Q: The target is the copper chaperone PCu(A)C: MKFLLAVISLFFIQPDTIEIENAWIRNASTGMTTALFFDIINNGGKADTLSKVECSAAEIVQIHETFEDGDMMGMREVEAVIIEAHSTFSFKPMHHHVMLIKLKKDLKEGDKVDVVLQFNKAGKIKLQAEVKKMTMGKMKKNMH

The starting binder is a nanobody: EVQLVESGGGLVQAGGSLRLSCVASGIKSRLPFMAWYRQPPGNERDWVATIVGGIITYADSVKGRFTVSRDNAKNTLYLQMNSLEPEDTATYYCWDFMVDIWGQGTLVTVSS

This is the structural model for those sequences.
């Protein structure tokens, strides 16, 4: 009696994946404004769009970009950020960042803060950002 | 290189007013994210007020007495301080988020 073993190889098509790495928030007190930073890794074959960030630690949450205007630099709110296929998009100082305006509580070094990133294709991605103490700029004498 | 210079401090009697200025130089940005801090004698720096994209927030201890404004053409941030109290005595600093720098500070002394 011969058993014929038919091996059905079922390839699960993995959905395009968005990974978030290095999420951190600058420490700040209640009522202050601070910023959230992270790297977005799009491992997928299609572009995706970050369209909203949620963080209950702040009253207002906005995505901002840095821009040049002549010999001046500034920042402005943007509605969305496009993350190209097979790319990494970094939110970091002097680039894109998430503003956390009017904090509802103190954010102390070592705290973990819940954050939700809303992507048009990947949907909601939940993560925790670590609160880091940024080095307070030393009070440097203005030495000429 | 970016520098922040505070001015306008001095001695004032309780109930009086002062306007502090913070002038930014050596930066290309319009300084859209700035704050005022103060350091009372012998204490840590305390947050006073923040301005981001036209949104201004205040510490509870100064709400209704202090007003932040900005002149983008002059790269100057202002702190109008009214109804000053002796506990407002401190060195006042401005701070810029974009480059994470502080000014040298300006001393405000409020006498009773």
């Amino acid at each position: 009696m011969k058993f014929l073993l038919a091996v059905i190889s079922l390839f699960f098509i993995q959905p395009d994946t968005i990974e978030i790495e290095n999420a951190w928030i600058r420490n700040a007190s209640t009522g202050m404004t601070t910023a959230l930073f992270f790297d977005i890794i799009n491992n997928g074959g299609k572009a995706d769009t970050l369209s909203k960030v949620e963080c209950s630690a702040a009253e207002i949450v906005q995505i901002h970009e840095t821009f040049e205007d002549g010999d001046m630099m500034g920042m402005r709110e943007v509605e969305a950020v496009i993350i190209e296929a097979h790319s990494t998009f970094s939110f970091k100082p002097m680039h894109h960042h998430v503003m956390l305006i009017k904090l509802k509580k103190d954010l102390k070094e070592g705290d973990k803060v819940d954050v939700v990133l809303q992507f048009n294709k990947a949907g909601k991605i939940k993560l925790q950002a670590e609160v880091k103490k940024m080095t307070m700029g030393k009070m440097k004498k203005n030495m000429h | 290189e970016v520098q922040l210079v505070e001015s306008g401090g001095g001695l004032v009697q309780a109930g009086g007013s002062l306007r502090l200025s913070c002038v930014a130089s050596g930066i290309k940005s319009r300084l859209p994210f700035m704050a005022w801090y103060r350091q009372p004698p012998g204490n840590e720096r305390d947050w006073v007020a923040t301005i981001v994209g036209g949104i201004i927030t205040y510490a509870d201890s100064v709400k209704g007495r202090f007003t932040v404004s900005r002149d983008n053409a002059k790269n100057t941030l202002y702190l109008q301080m009214n109804s000053l109290e002796p506990e407002d005595t401190a060195t006042y600093y401005c701070w810029d988020f974009m480059v994470d720098i502080w000014g040298q500070g300006t001393l405000v002394t409020v006498s009773s």

How does it sit on the target?

A: Its CDR1 runs along target residues D71 to M75, pairing backbone to backbone. CDR2 rests on the target's T33, M99 and I101, while CDR3 reaches its R26, A35 and M94. Numbering is sequential along each chain, with no antibody scheme. Every structure and outcome here is computed, and nothing comes from measurement.

Q: The first candidate is I55→T, in CDR2. What happens?

A: Binder I55 rests against target I101. The candidate comes out behind the starting design, our baseline, in the prediction. No reliable pose emerges, so contacts cannot explain it, though threonine may be too small and polar for that hydrophobic neighbour.

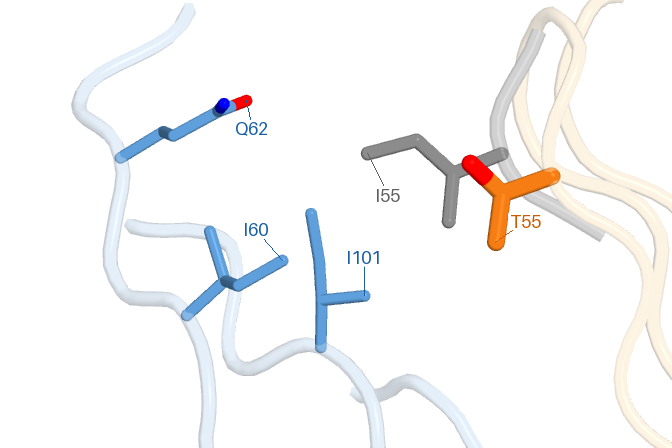
I55→T, with the old side chain gray, the new one orange, and target I60, Q62 and I101 blue. The close-ups each come from a single predicted structure, whose polar contacts are dashed; the description keeps to bonds found in a majority of the models.

Q: What about K28→M/R30→K, in CDR1?

A: Binder K28 touches target D71 and R30 touches target M72, and both make backbone hydrogen bonds. The modelled interface holds level. M28 only grazes target M73, while K30 keeps the backbone bond to it, suggesting that the original side chains matter little.

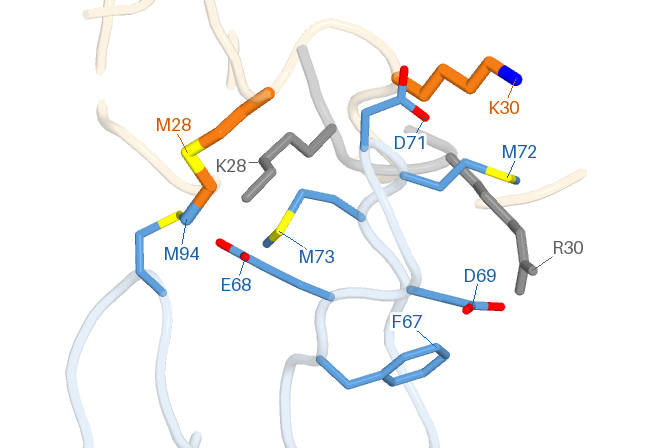
K28→M/R30→K beside target D71, M72 and M73.

Q: And T57→S, in CDR2?

A: The threonine hydrogen-bonds to the backbone of target G31 and touches target K102. The prediction is about the same. Serine merely brushes the target's G31 and T33, so the original bond seems dispensable.

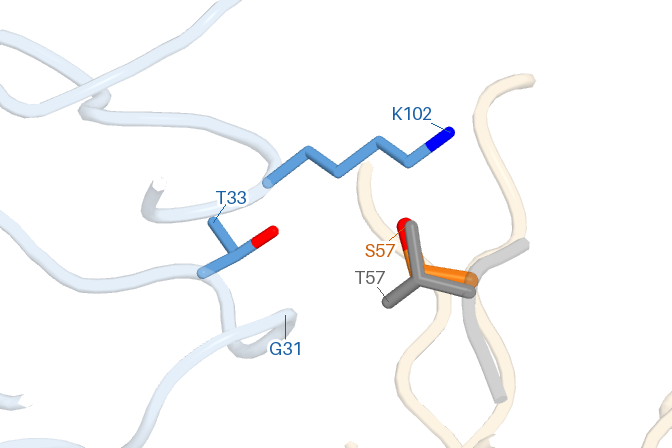
T57→S with target G31, T33 and K102.

Q: How does M98→Y fare in CDR3?

A: The methionine lies against the target's T66, M75 and M94. This candidate roughly ties with the baseline. The pose shifts, and tyrosine meets target P93 and M94 and hydrogen-bonds to target H97. Losses elsewhere, including binder F33's contact with target M75, may offset those gains.

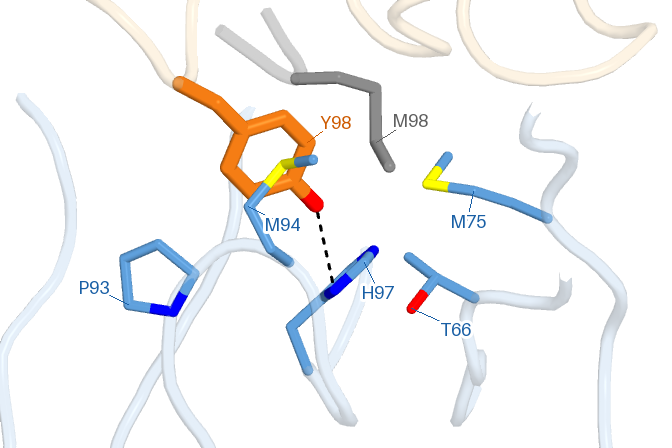
M98→Y among target M75, P93, M94 and H97.

Q: What does R30→Y do?

A: This CDR1 arginine touches target M72 and pairs its backbone with target M73. The modelled interface neither improves nor deteriorates. Tyrosine keeps both interactions, contacts target F67 and hydrogen-bonds to target D69. The contacts do not explain why these additions bring no benefit.

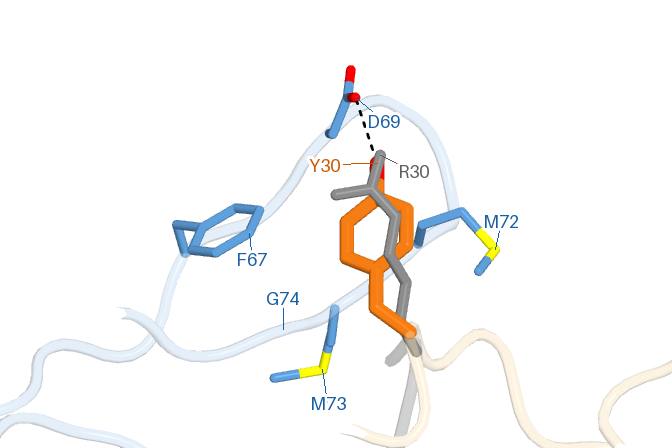
R30→Y near target F67, D69, M72 and M73.

Q: And P32→S, further along CDR1?

A: The proline sits against target G74 and M75. The modelled interface improves, and this becomes the baseline. Serine keeps those contacts and hydrogen-bonds to the M75 backbone, while binder V52 gains contact with target I101. The benefit may come from the new bond or from releasing proline's constraint on the loop.

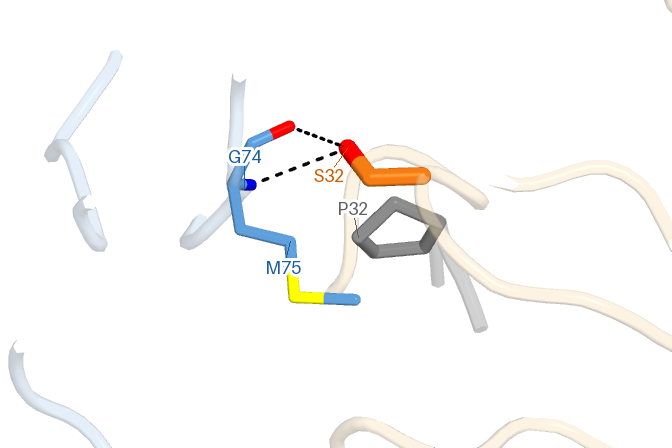
P32→S against target G74 and M75.

Q: What comes of S32→W/I55→L?

A: Binder S32 holds the target's G74 and M75, while I55 now touches its I60 and I101. The pair comes out behind in the prediction, with no dependable pose. Tryptophan may be too bulky, or leucine may fit poorly, but their effects cannot be separated.

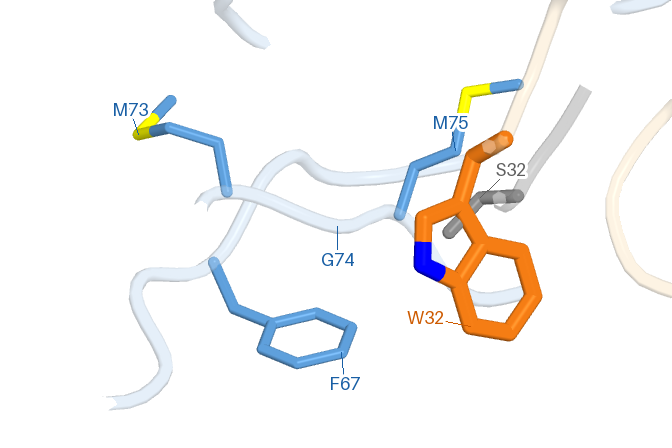
S32→W with target F67, M73, G74 and M75.

Q: What about M98→D?

A: In the baseline, this CDR3 methionine touches target M75 and M94. The candidate comes out far ahead in the prediction, so D98 joins S32 in the baseline. In a shifted pose, aspartate nestles against the target's P93 and M94, hydrogen-bonding to its M94 backbone and to its H97. Binder F33 also reaches target H97, and binder F97 reaches target F37, although S32 loses its M75 bond. A short carboxylate accepting both hydrogen bonds probably helps seat the loop.

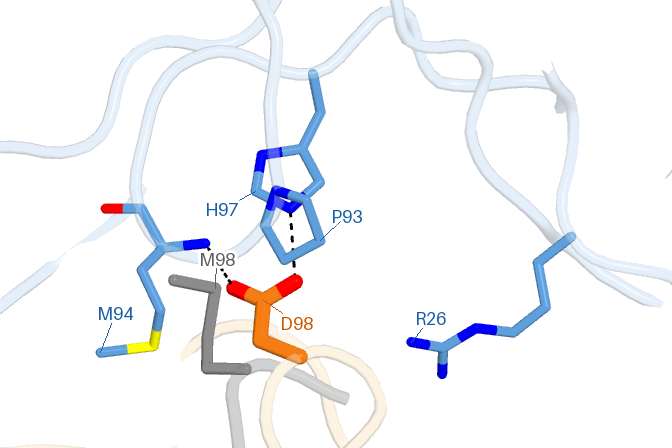
M98→D, with the old binder laid onto the new pose, near target R26, P93, M94 and H97.

Q: How does S32→F compare?

A: The serine now bonds to the backbone of target M73 and touches target G74 and M75. The prediction is essentially unchanged, so serine stays. Phenylalanine lies against all three and target T66. Packing may compensate for the lost bond, or the earlier gain may have come mostly from removing proline.

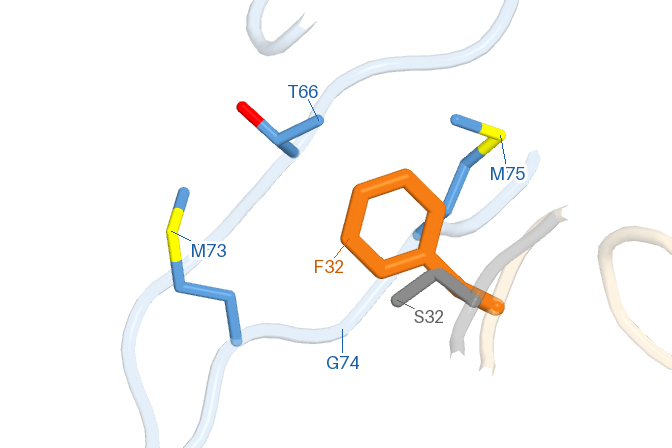
S32→F beside target T66, M73, G74 and M75.

Q: And S29→N, also in CDR1?

A: Binder S29 leans on target M73. The candidate finishes level with the baseline. Asparagine only skims the target's M72, M73 and M94. Binder R30 gains a salt bridge to target D69, and S32 switches its bond from target M73 to M75. This loop seems to have several comparable arrangements.

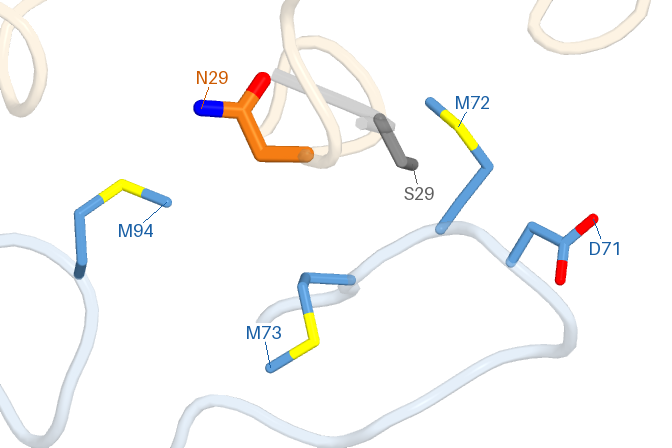
S29→N near target M72, M73 and M94.

Q: What happens with D98→E?

A: The aspartate touches target P93 and bonds to the target's M94 backbone and H97. The modelled interface deteriorates sharply. Glutamate keeps the M94 bond, but the pose shifts and it bonds to target T66 in place of H97. Binder F33 loses target H97 too, and new CDR1 salt bridges do not make up the difference. Since the charge is unchanged, the extra length is the likely problem.

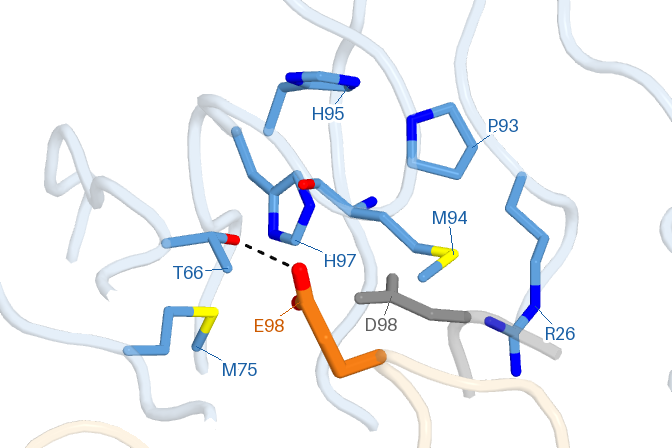
D98→E among target T66, P93, M94 and H97.

Q: What about G53→S/V99→R, spanning CDR2 and CDR3?

A: Binder G53 scarcely reaches target H64 and M75, and binder V99 only grazes target M94 and M136. The pair comes out ahead in the prediction, and both replacements enter the baseline. Serine hydrogen-bonds to H64 and the M75 backbone, arginine rests on M94, and binder R30 settles against target M73 and G74. Turning marginal contacts into close ones plausibly helps, but neither replacement can take the credit alone.

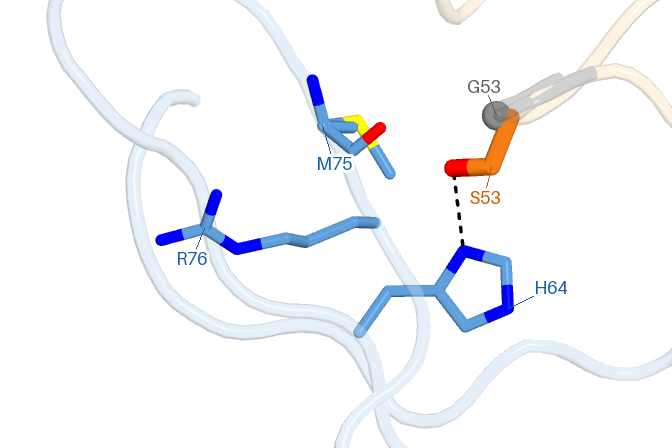
G53→S with target H64, M75 and R76.

Q: And S53→D?

A: That replaces the serine bonded to target H64 and the M75 backbone. The modelled interface deteriorates. Aspartate makes neither bond and only brushes the target's H64, M75, R76 and E77. The site may prefer a small hydroxyl that can donate a hydrogen bond, and E77 may repel another acid.

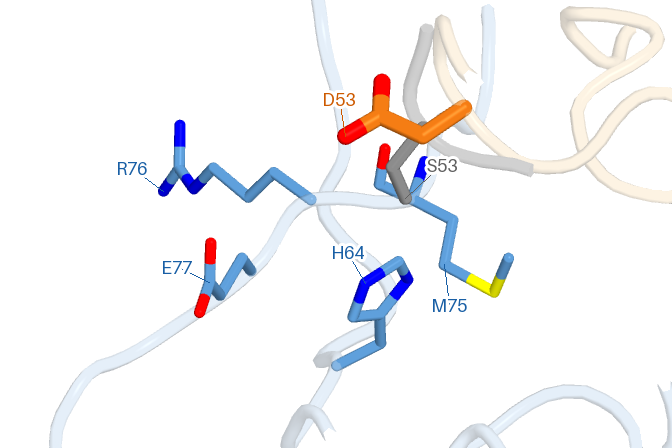
S53→D near target H64, M75, R76 and E77.

Q: How does F33→Y fare in CDR1?

A: The phenylalanine sits among the target's T33, M75, H97 and M99. This candidate falls far behind in the prediction. Tyrosine gains a hydrogen bond to target H64 and keeps all those contacts except T33. Elsewhere, binder S32 loses its bond to target M75, and binder V52 and W102 lose target I101 and M139, respectively. Accommodating the hydroxyl in this largely hydrophobic site probably disturbs the surrounding fit.

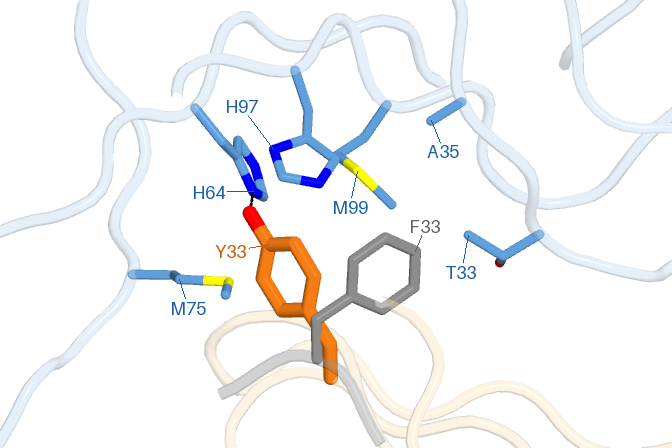
F33→Y among target T33, H64, M75, H97 and M99.

Q: What does F33→I do?

A: It replaces the same ring, with its contacts to target T33, M75, H97 and M99. The modelled interface deteriorates. Isoleucine keeps the last three but misses T33, and binder F97 loses target F37. Hydrophobicity alone seems insufficient without the ring's reach and flat shape.

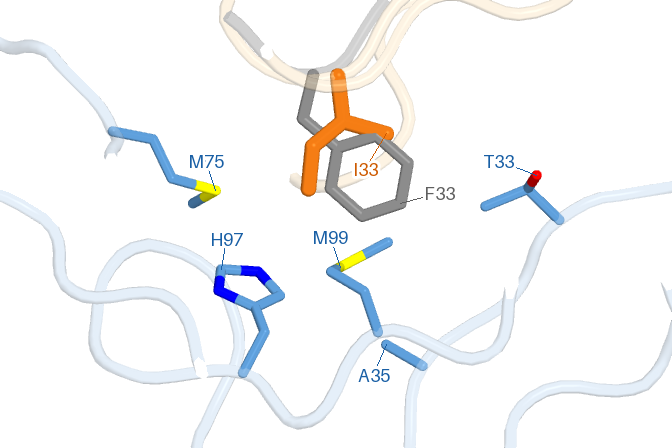
F33→I with target T33, M75, H97 and M99.

Q: And L31→F/I55→L?

A: Binder L31, in CDR1, hardly meets target M73, while I55 rests on target I101. The candidate comes out behind in the prediction. F31 finds no consistent partner on the target, and L55 still touches I101. The contacts offer no clear explanation, and either replacement could be responsible.

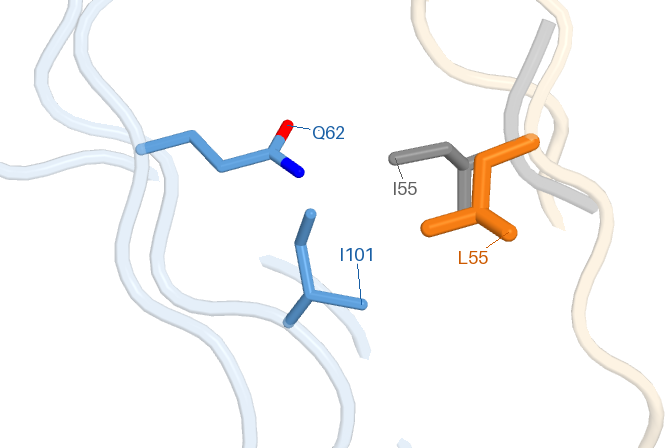
I55→L beside target Q62 and I101.

Q: What comes of S53→L/D98→M?

A: Binder S53 bonds to target H64 and M75, and D98 to target M94 and H97. The modelled interface deteriorates greatly, leaving no trustworthy pose to inspect. Neither hydrophobic side chain can reproduce those hydrogen bonds, a likely cause, though each one's share is unknown.

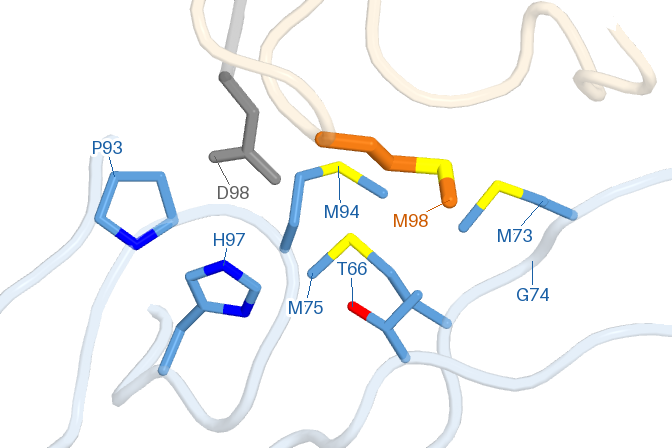
D98→M near target M75, P93, M94 and H97.

Q: Which design is best overall?

A: The one carrying P32→S/G53→S/M98→D/V99→R, which comes out far ahead of the start and has a confidently predicted interface: EVQLVESGGGLVQAGGSLRLSCVASGIKSRLSFMAWYRQPPGNERDWVATIVSGIITYADSVKGRFTVSRDNAKNTLYLQMNSLEPEDTATYYCWDFDRDIWGQGTLVTVSS

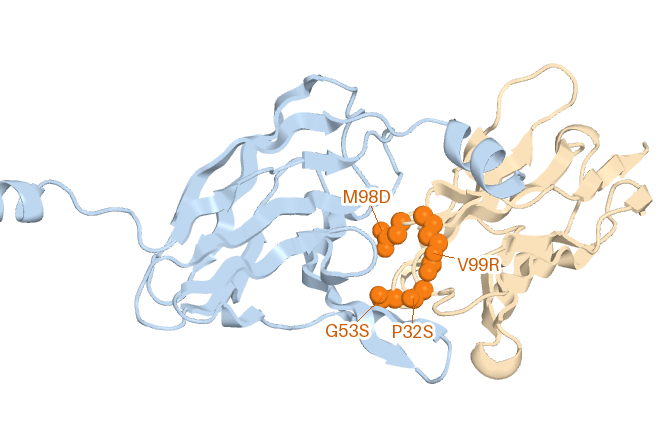
The whole final complex, with the target pale blue, the binder pale orange and the side chains that differ from the start as orange spheres.

Q: What does this target want from a binder?

A: The predictions favor hydrophobic packing flanked by short, well-placed polar side chains. The clearest preferences are aspartate at binder position 98, bonding to the target's M94 backbone and H97, and phenylalanine at 33, among its T33, M75, H97 and M99. They also favor keeping isoleucine at 55 against target I101, and serine at 53 beside target H64 and M75. Arginine at binder position 99 is supported only in combination with that serine.

Along the target's M73 to M75 strand, CDR1 relies partly on backbone pairing and is more tolerant. Serine at binder position 32 is favored over proline, phenylalanine does about as well as serine, and the replacements tried at 28 to 30 change little.

The predictions argue against glutamate or a return to methionine at binder position 98, tyrosine or isoleucine at 33, aspartate at 53 and threonine at 55. At the most sensitive positions they favor an exact fit, since even one extra methylene or hydroxyl sets the modelled interface far back.